The target is dihydrofolate reductase: MQRKMILAMDLDGCIGKDDGLPWRLRADMLRFKRLTIGDGNNAVLMGRTTWESLPEAYRPLENRLNIVVSRNQEYALQEANVSSSIENGLFIAEENQSDICWIIGGANVYEQCRELVDEIHVTMVQTNQSGEIRVGLFSENDWEKEIVETVPSDDKNEHETTYVILRRKS

The starting design is a 79-residue minibinder: SRERREARLAAKLDRLLEDGGVEALFERHRARLGSPSRAFAQFVANLLREARRVFGDAARERYRELFDYLEENFPEVLR

Structure prediction before any mutation:
């Protein structure tokens, strides 16, 4: 099973704010859906806060095994798989024979998984100071960078974005 | 395709039983993580719910070992 991370971040490393995403980026949303679904045998792993931030119409994320990490032993969901840890969540994804487990946030889950993933799919949002929720930047010493595409701003995409794939250096 | 998804579901469930059946499956999970996992039982229950949707009444007979184990040890995940 491959382990991959996917996130959108501004130039300062911001990924969100208190009441959700600091932007609307239709192209990024469509890419997220396409990449995480793949051929229909992938998992998505997220923290409780990220799960609760999804609109109800998008819970669970369709055609993907949804794994929600919570240390609260009484936290239970009928529509997702609650795991007590990231390690247990990755084990469930392996037992499902998932092709890819996608790490989809939030900040604490991203930081705990940095050393566990083979690839990071980053949407660089060409703005700054977008909010208070941040992750550390990715060092060019550790990651080989591939620039895949740039999407201009328009009425559906508040900012220009650059889609980048980071692959771990051996 | 629907046929490919049904084949994958059957393969996933059959693999859960390959290495010594349901008791060995849950023992490997417990031994790895140090406690019985309701989260893993819920995962198995979710696969069995999908099996009922796909295979109908035949799912209970085909995967009887999994259903019986969950009923005995984790009845709450079948509700």
């Amino acid at each position: 099973m491959q382990r991959k991370m996917i996130l959108a971040m501004d130039l300062d490393g911001c990924i969100g704010k208190d009441d959700g995403l600091p932007w609307r980026l239709r192209a990024d949303m469509l890419r997220f859906k396409r990449l995480t679904i793949g051929d229909g045998n992938n998992a998505v792993l997220m923290g409780r806060t990220t799960w609760e931030s999804l609109p109800e119409a998008y819970r669970p994320l369709e055609n993907r095994l949804n794994i929600v990490v919570s240390r609260n032993q009484e936290y239970a969901l009928q529509e997702a798989n609650v795991s007590s840890s990231i390690e247990n969540g990755l084990f469930i994804a392996e037992e499902n024979q998932s092709d890819i487990c996608w790490i989809i946030g939030g900040a604490n889950v991203y930081e705990q998984c940095r050393e566990l993933v083979d690839e990071i799919h980053v949407t660089m949002v060409q703005t700054n100071q977008s909010g208070e929720i941040r992750v550390g930047l990715f060092s060019e010493n550790d990651w080989e960078k591939e620039i895949v595409e740039t999407v201009p701003s328009d009425d559906k995409n508040e900012h220009e974005t650059t889609y980048v794939i980071l692959r771990r250096k051996s | 395709s629907r046929e490919r998804r049904e084949a994958r579901l059957a393969a996933k469930l059959d693999r859960l039983l390959e290495d010594g059946g349901v008791e060995a499956l849950f023992e490997r999970h417990r031994a790895r993580l140090g406690s019985p996992s309701r989260a893993f039982a819920q995962f198995v229950a979710n696969l069995l719910r999908e099996a009922r949707r796909v295979f109908g009444d035949a799912a209970r007979e085909r995967y009887r070992e999994l259903f019986d184990y969950l009923e005995e040890n984790f009845p709450e995940v079948l509700r």

The site centres on a target helix carrying Glu87, Asn88, Phe91, Ile92, Glu95 and Asn96. Nearby lie strand residues Leu65 and Asn81 to Ser83, and loops at Asp39 to Asn41 and Asn72 to Ala80. All structures and outcomes here are computed, and none is measured. Each mutant is compared with the incumbent, the best design up to that point.

## Position 43

What happens with the swap Phe43Arg, in the binder's third helix? Computed binding goes down sharply. Phe43 rests against the target's Leu65, Ile92, Glu95 and Asn96, whereas the mutant cannot be placed on the target with confidence. The likely reason is that a charged side chain is a poor substitute for a ring covering hydrophobic leucine and isoleucine. Phe43 stays.

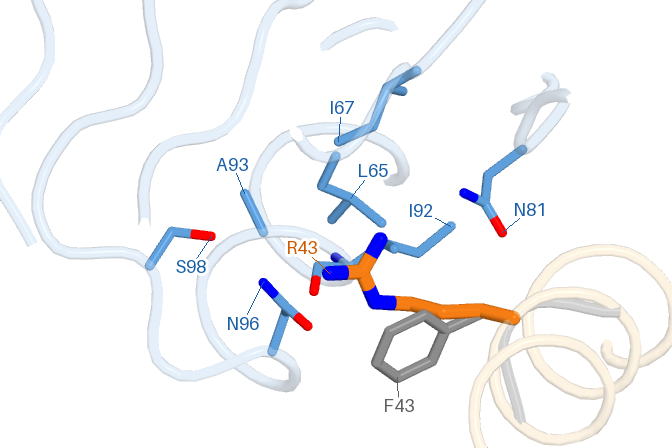
Phe43Arg laid onto the earlier pose near target Leu65, Ile92 and Asn96, with the old side chain gray, the new one orange and target residues blue. Throughout, dashed lines are the polar contacts of just the one model drawn; some don't hold up in repeat predictions, and the text doesn't count them.

## Position 40

How does Phe40Arg fare, one turn away? It is predicted to bind worse. Phe40 lies against the target's Phe91 and Glu95, but arginine finds no lasting partner. Elsewhere, binder Arg28 gains a salt bridge to Glu95, and binder His29 touches and hydrogen-bonds to the same glutamate. These gains apparently cannot make up for the lost aromatic packing, and the swap is dropped.

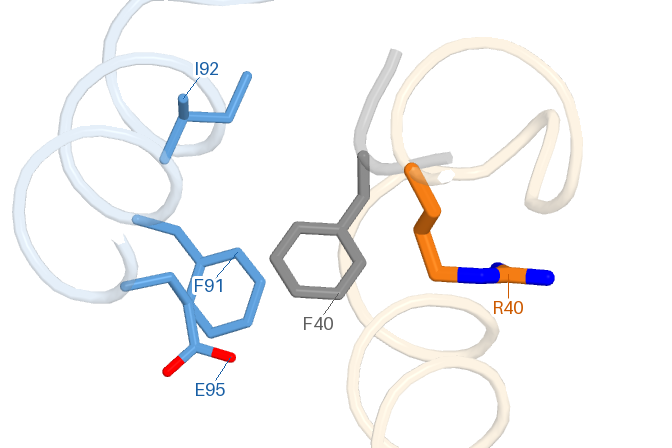
Phe40Arg with target Phe91, Ile92 and Glu95.

## Position 15

What does Arg15Tyr do in the binder's first helix? Predicted binding is essentially unchanged. Arginine and tyrosine both lean on the target's Gln97, which suggests that this contact does not depend on a positive charge. The incumbent keeps Arg15.

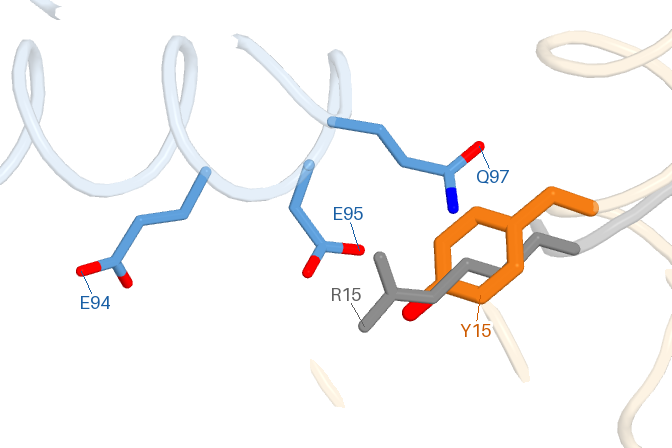
Arg15Tyr with target Glu94, Glu95 and Gln97.

## Position 16

What about the neighbouring swap, Leu16Val? The mutant is far less likely to bind, by the model. Leu16 only grazes the target's Glu95, yet with valine no reliable arrangement of the complex emerges. So slight a contact does not explain the loss. Leucine may instead support the binder's own fold, since valine branches at the beta carbon, close to the backbone, and suits helices less well. Leu16 is retained.

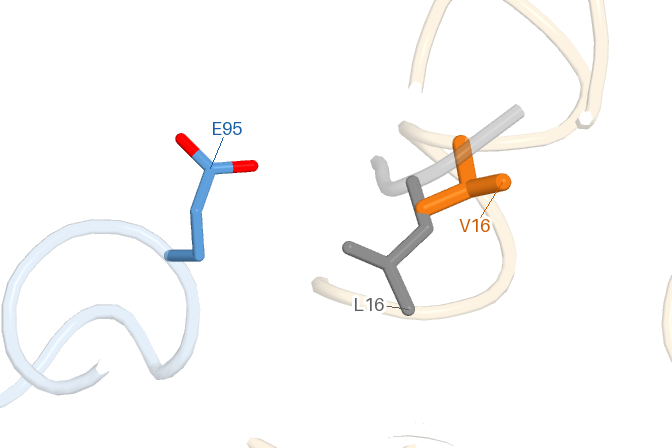
Leu16Val laid onto the earlier pose, beside target Glu95.

## Position 39

How does the third helix take Ala39Val? This swap is predicted to weaken binding greatly. Ala39 sits at the edge of contact with the target's Val82, Ser83, Asn88 and Ile92, and the valine mutant has no dependable position on the target. Branching next to the backbone may crowd this spot or unsettle the helix, though that is only an inference. The incumbent is unchanged.

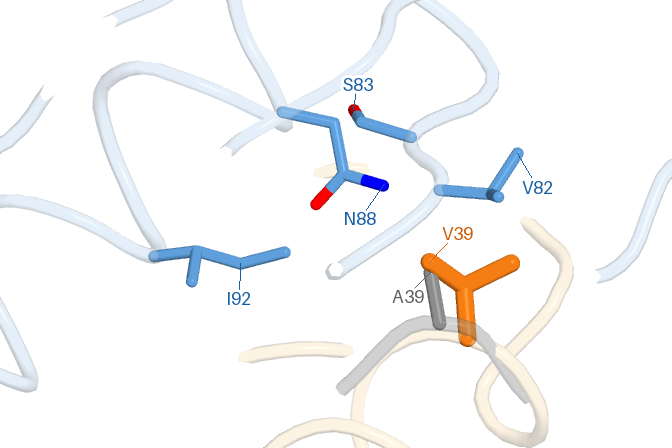
Ala39Val laid onto the earlier pose, with target Val82, Ser83, Asn88 and Ile92.

## Position 36

What follows from Pro36Glu, in the loop before the binder's third helix? Computed binding goes up. Proline makes no consistent contact, while glutamate hydrogen-bonds to both the backbone and side chain of target Ser84 and lies against Ser84 and Asn88. A carboxylate on a flexible arm can accept hydrogen bonds that proline's side chain cannot, which probably accounts for the gain.

The interface also shifts: binder His29 now touches and hydrogen-bonds to target Glu95, while binder Phe40 loses contact with target Phe91. This mutant becomes the incumbent.

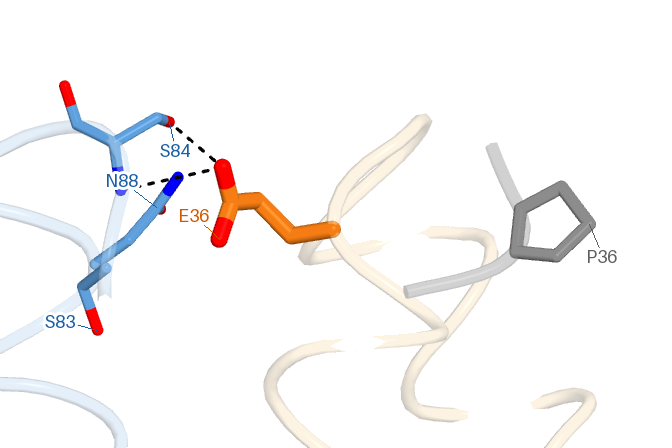
Pro36Glu, with the old binder laid onto the new pose, near target Ser83, Ser84 and Asn88.

## Position 15 again

With Glu36 in place, what is the effect of Arg15Ile? The mutant is predicted to bind about as well as the incumbent. Isoleucine meets the target's Gln97 just as arginine does. Charged, aromatic and aliphatic side chains all supply this contact, so it seems to ask for little specific chemistry. Arg15 remains.

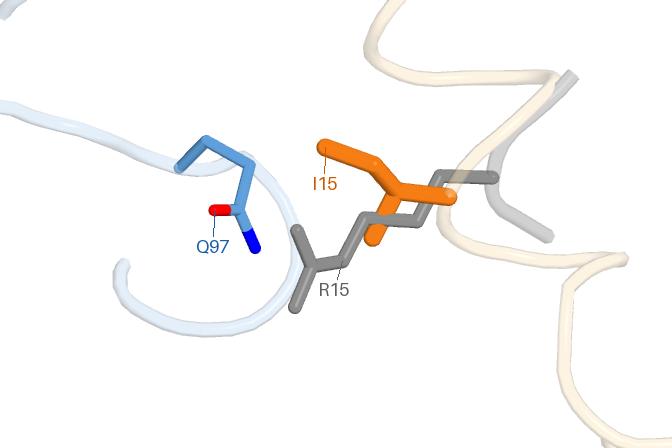
Arg15Ile beside target Gln97.

## Position 40 again

Where does Phe40Tyr lead? It gives a better predicted binder. In the incumbent, Phe40 rests on the target's Ile92 and Glu95. Tyrosine keeps both, regains Phe91 and adds a hydrogen bond to Glu95, although binder His29 no longer presses against that glutamate.

Unlike arginine, tyrosine preserves the ring while adding a polar group, a combination that seems to suit a hydrophobic patch with an acidic edge. Tyr40 is carried forward with Glu36.

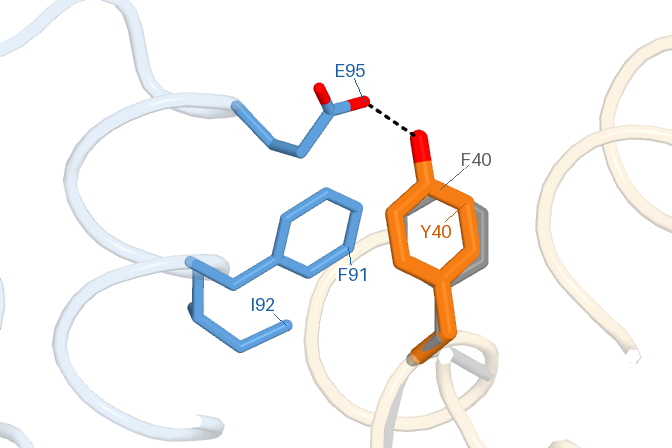
Phe40Tyr with target Phe91, Ile92 and Glu95.

## Position 79

What does Arg79Gln do at the binder's C-terminus? Computed binding holds steady. Either residue hydrogen-bonds to the target's Gln78 through its own backbone, so the side chain probably has little say. The swap is not kept.

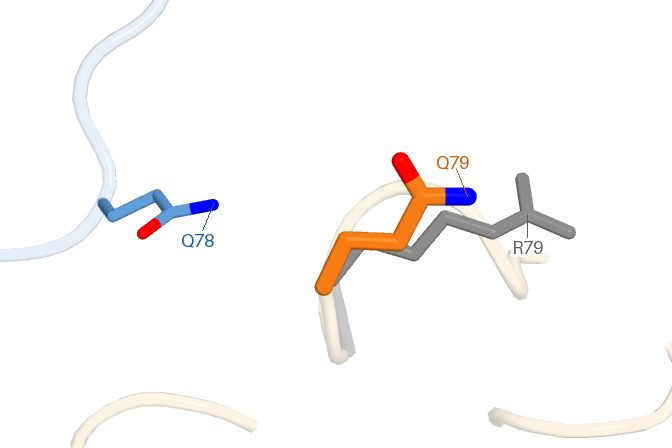
Arg79Gln beside target Gln78.

## Position 38

How does Arg38His compare, in the third helix? By the model, it is about equally likely to bind. Arg38 just brushes the target's Gln73 and Ala76, and histidine makes no persistent contact. There appears to be little to lose here, and the incumbent keeps its arginine.

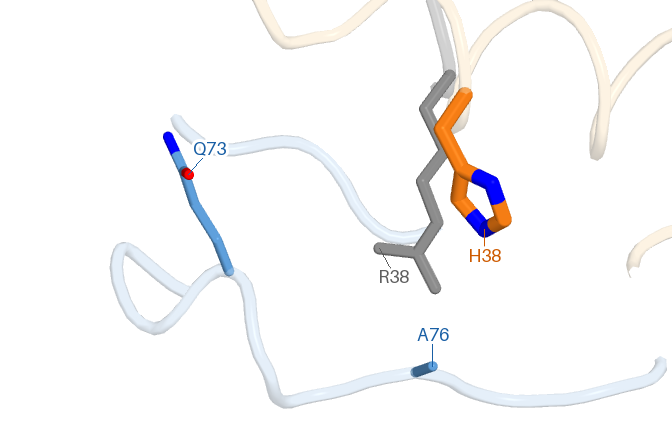
Arg38His with target Gln73 and Ala76.

## Position 46

What comes of Asn46Gly, further along that helix? Predicted binding hardly moves. Asn46 hydrogen-bonds to target Asn81 and to the backbone of Ala80, and glycine gives up these bonds. The link from binder Arg79 to target Gln78 also goes.

Meanwhile, binder Lys12 comes to rest on target Gln97, and binder Gln42 hydrogen-bonds to the backbone of target Leu77. The gains may offset the losses, or the original bonds may be worth little. Asn46 stays.

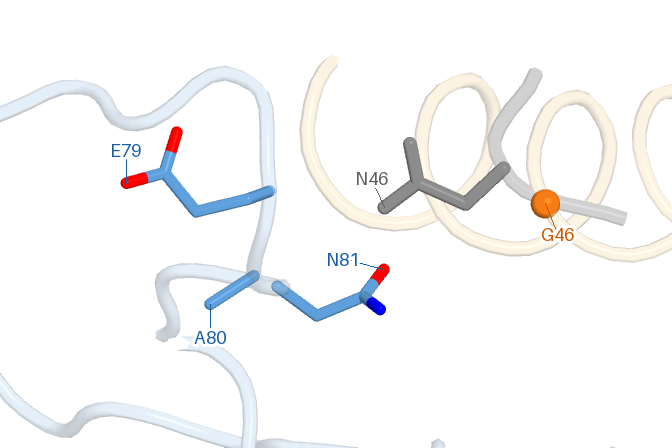
Asn46Gly with target Glu79, Ala80 and Asn81.

## Position 16 again

What is the result of Leu16Ile? The mutant is predicted to bind much worse. Leucine's faint contact with target Glu95 disappears, binder Tyr40 loses target Phe91, and binder His29 settles against Glu95.

Isoleucine is the same size as leucine but shares valine's beta branch. The results for both swaps therefore point to shape, perhaps because leucine helps hold the binder's helices in position. The incumbent keeps Leu16.

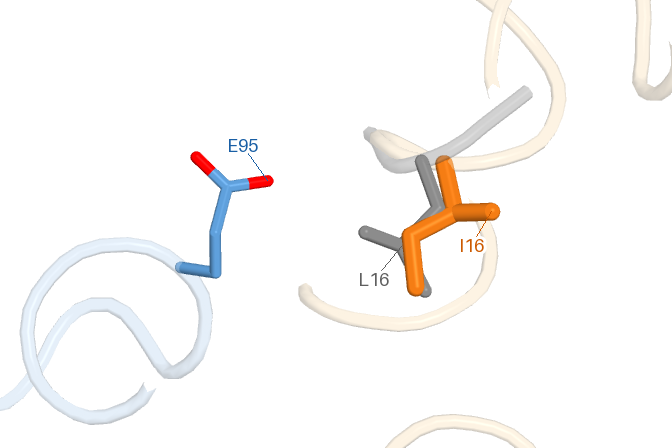
Leu16Ile beside target Glu95.

## Position 33

And Leu33Ile, the same exchange in the binder's second helix? It makes no real difference to computed binding. In the incumbent, Leu33 lies against the target's Phe91, and isoleucine does likewise. Either hydrophobic shape seems adequate for this ring, so the cost of a beta branch depends on where it sits. Leu33 is retained.

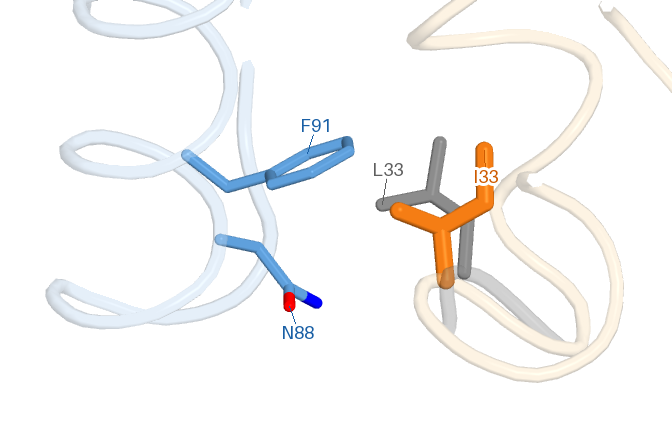
Leu33Ile with target Asn88 and Phe91.

## Position 8

What does the charge reversal Arg8Glu do in the first helix? The mutant is a poorer predicted binder. Arg8 hydrogen-bonds to the backbone of target Gly40 and lies along Asn41, while glutamate only skims Asn41. The bond from binder Arg79 to target Gln78 is lost too.

Glutamate cannot donate a hydrogen bond to a backbone carbonyl, and it may be repelled by the target's nearby Asp39, which forms a salt bridge with Arg8 in the starting design. The swap is dropped.

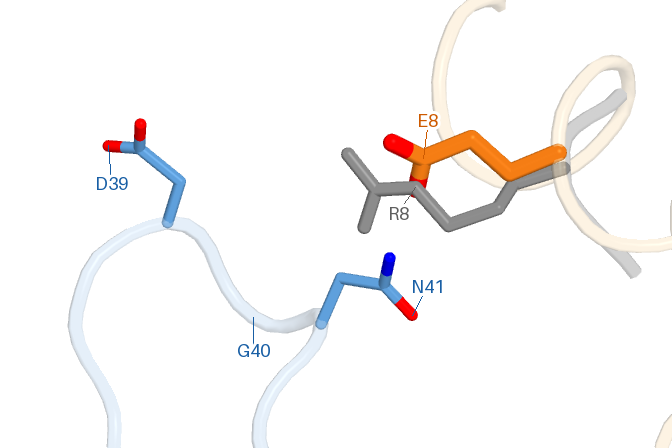
Arg8Glu with target Asp39, Gly40 and Asn41.

## Position 39 again

How does Ala39Tyr turn out? It is predicted to strengthen binding. In the incumbent, alanine scarcely reaches the target's Val82. Tyrosine rests firmly against it and hydrogen-bonds to the backbone of target Asn72, Gln73 and Tyr75.

Size alone, then, cannot explain the valine result. Tyrosine has no beta branch, and its long ring plausibly carries the hydroxyl out to a loop that neither alanine nor valine can reach. This mutant becomes the incumbent.

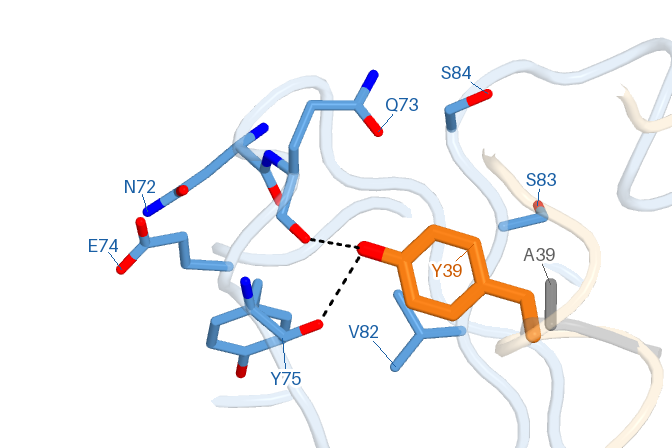
Ala39Tyr with target Asn72, Gln73, Tyr75 and Val82.

## What the target wants

The best design overall combines Pro36Glu, Phe40Tyr and Ala39Tyr: SRERREARLAAKLDRLLEDGGVEALFERHRARLGSESRYYAQFVANLLREARRVFGDAARERYRELFDYLEENFPEVLR

It is predicted to bind far better than the starting design, and its interface is modelled with confidence.

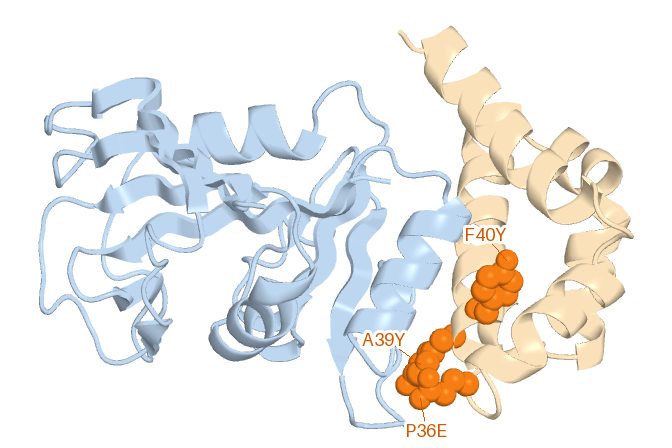
The whole final complex, with the target pale blue, the binder pale orange and side chains that differ from the start as orange spheres.

The predictions favor aromatic rings at the centre of the interface. Binder Phe43 covers target Ile92, Glu95 and Asn96, while binder Tyr40 covers Phe91 and Ile92 and hydrogen-bonds to Glu95. Around them, the model prefers side chains that reach polar partners: Glu36 for target Ser84 and Asn88, Tyr39 for the backbone of the Asn72 to Tyr75 loop, and Arg8 for the backbone of Gly40. Binder position 16 favors leucine, despite making almost no contact.

Predicted binding is indifferent to the swaps tried at binder positions 15, 33, 38, 46 and 79. The changes to avoid, by the model, are arginine in place of the rings at 40 and 43, glutamate at 8, valine or isoleucine at 16, and valine at 39.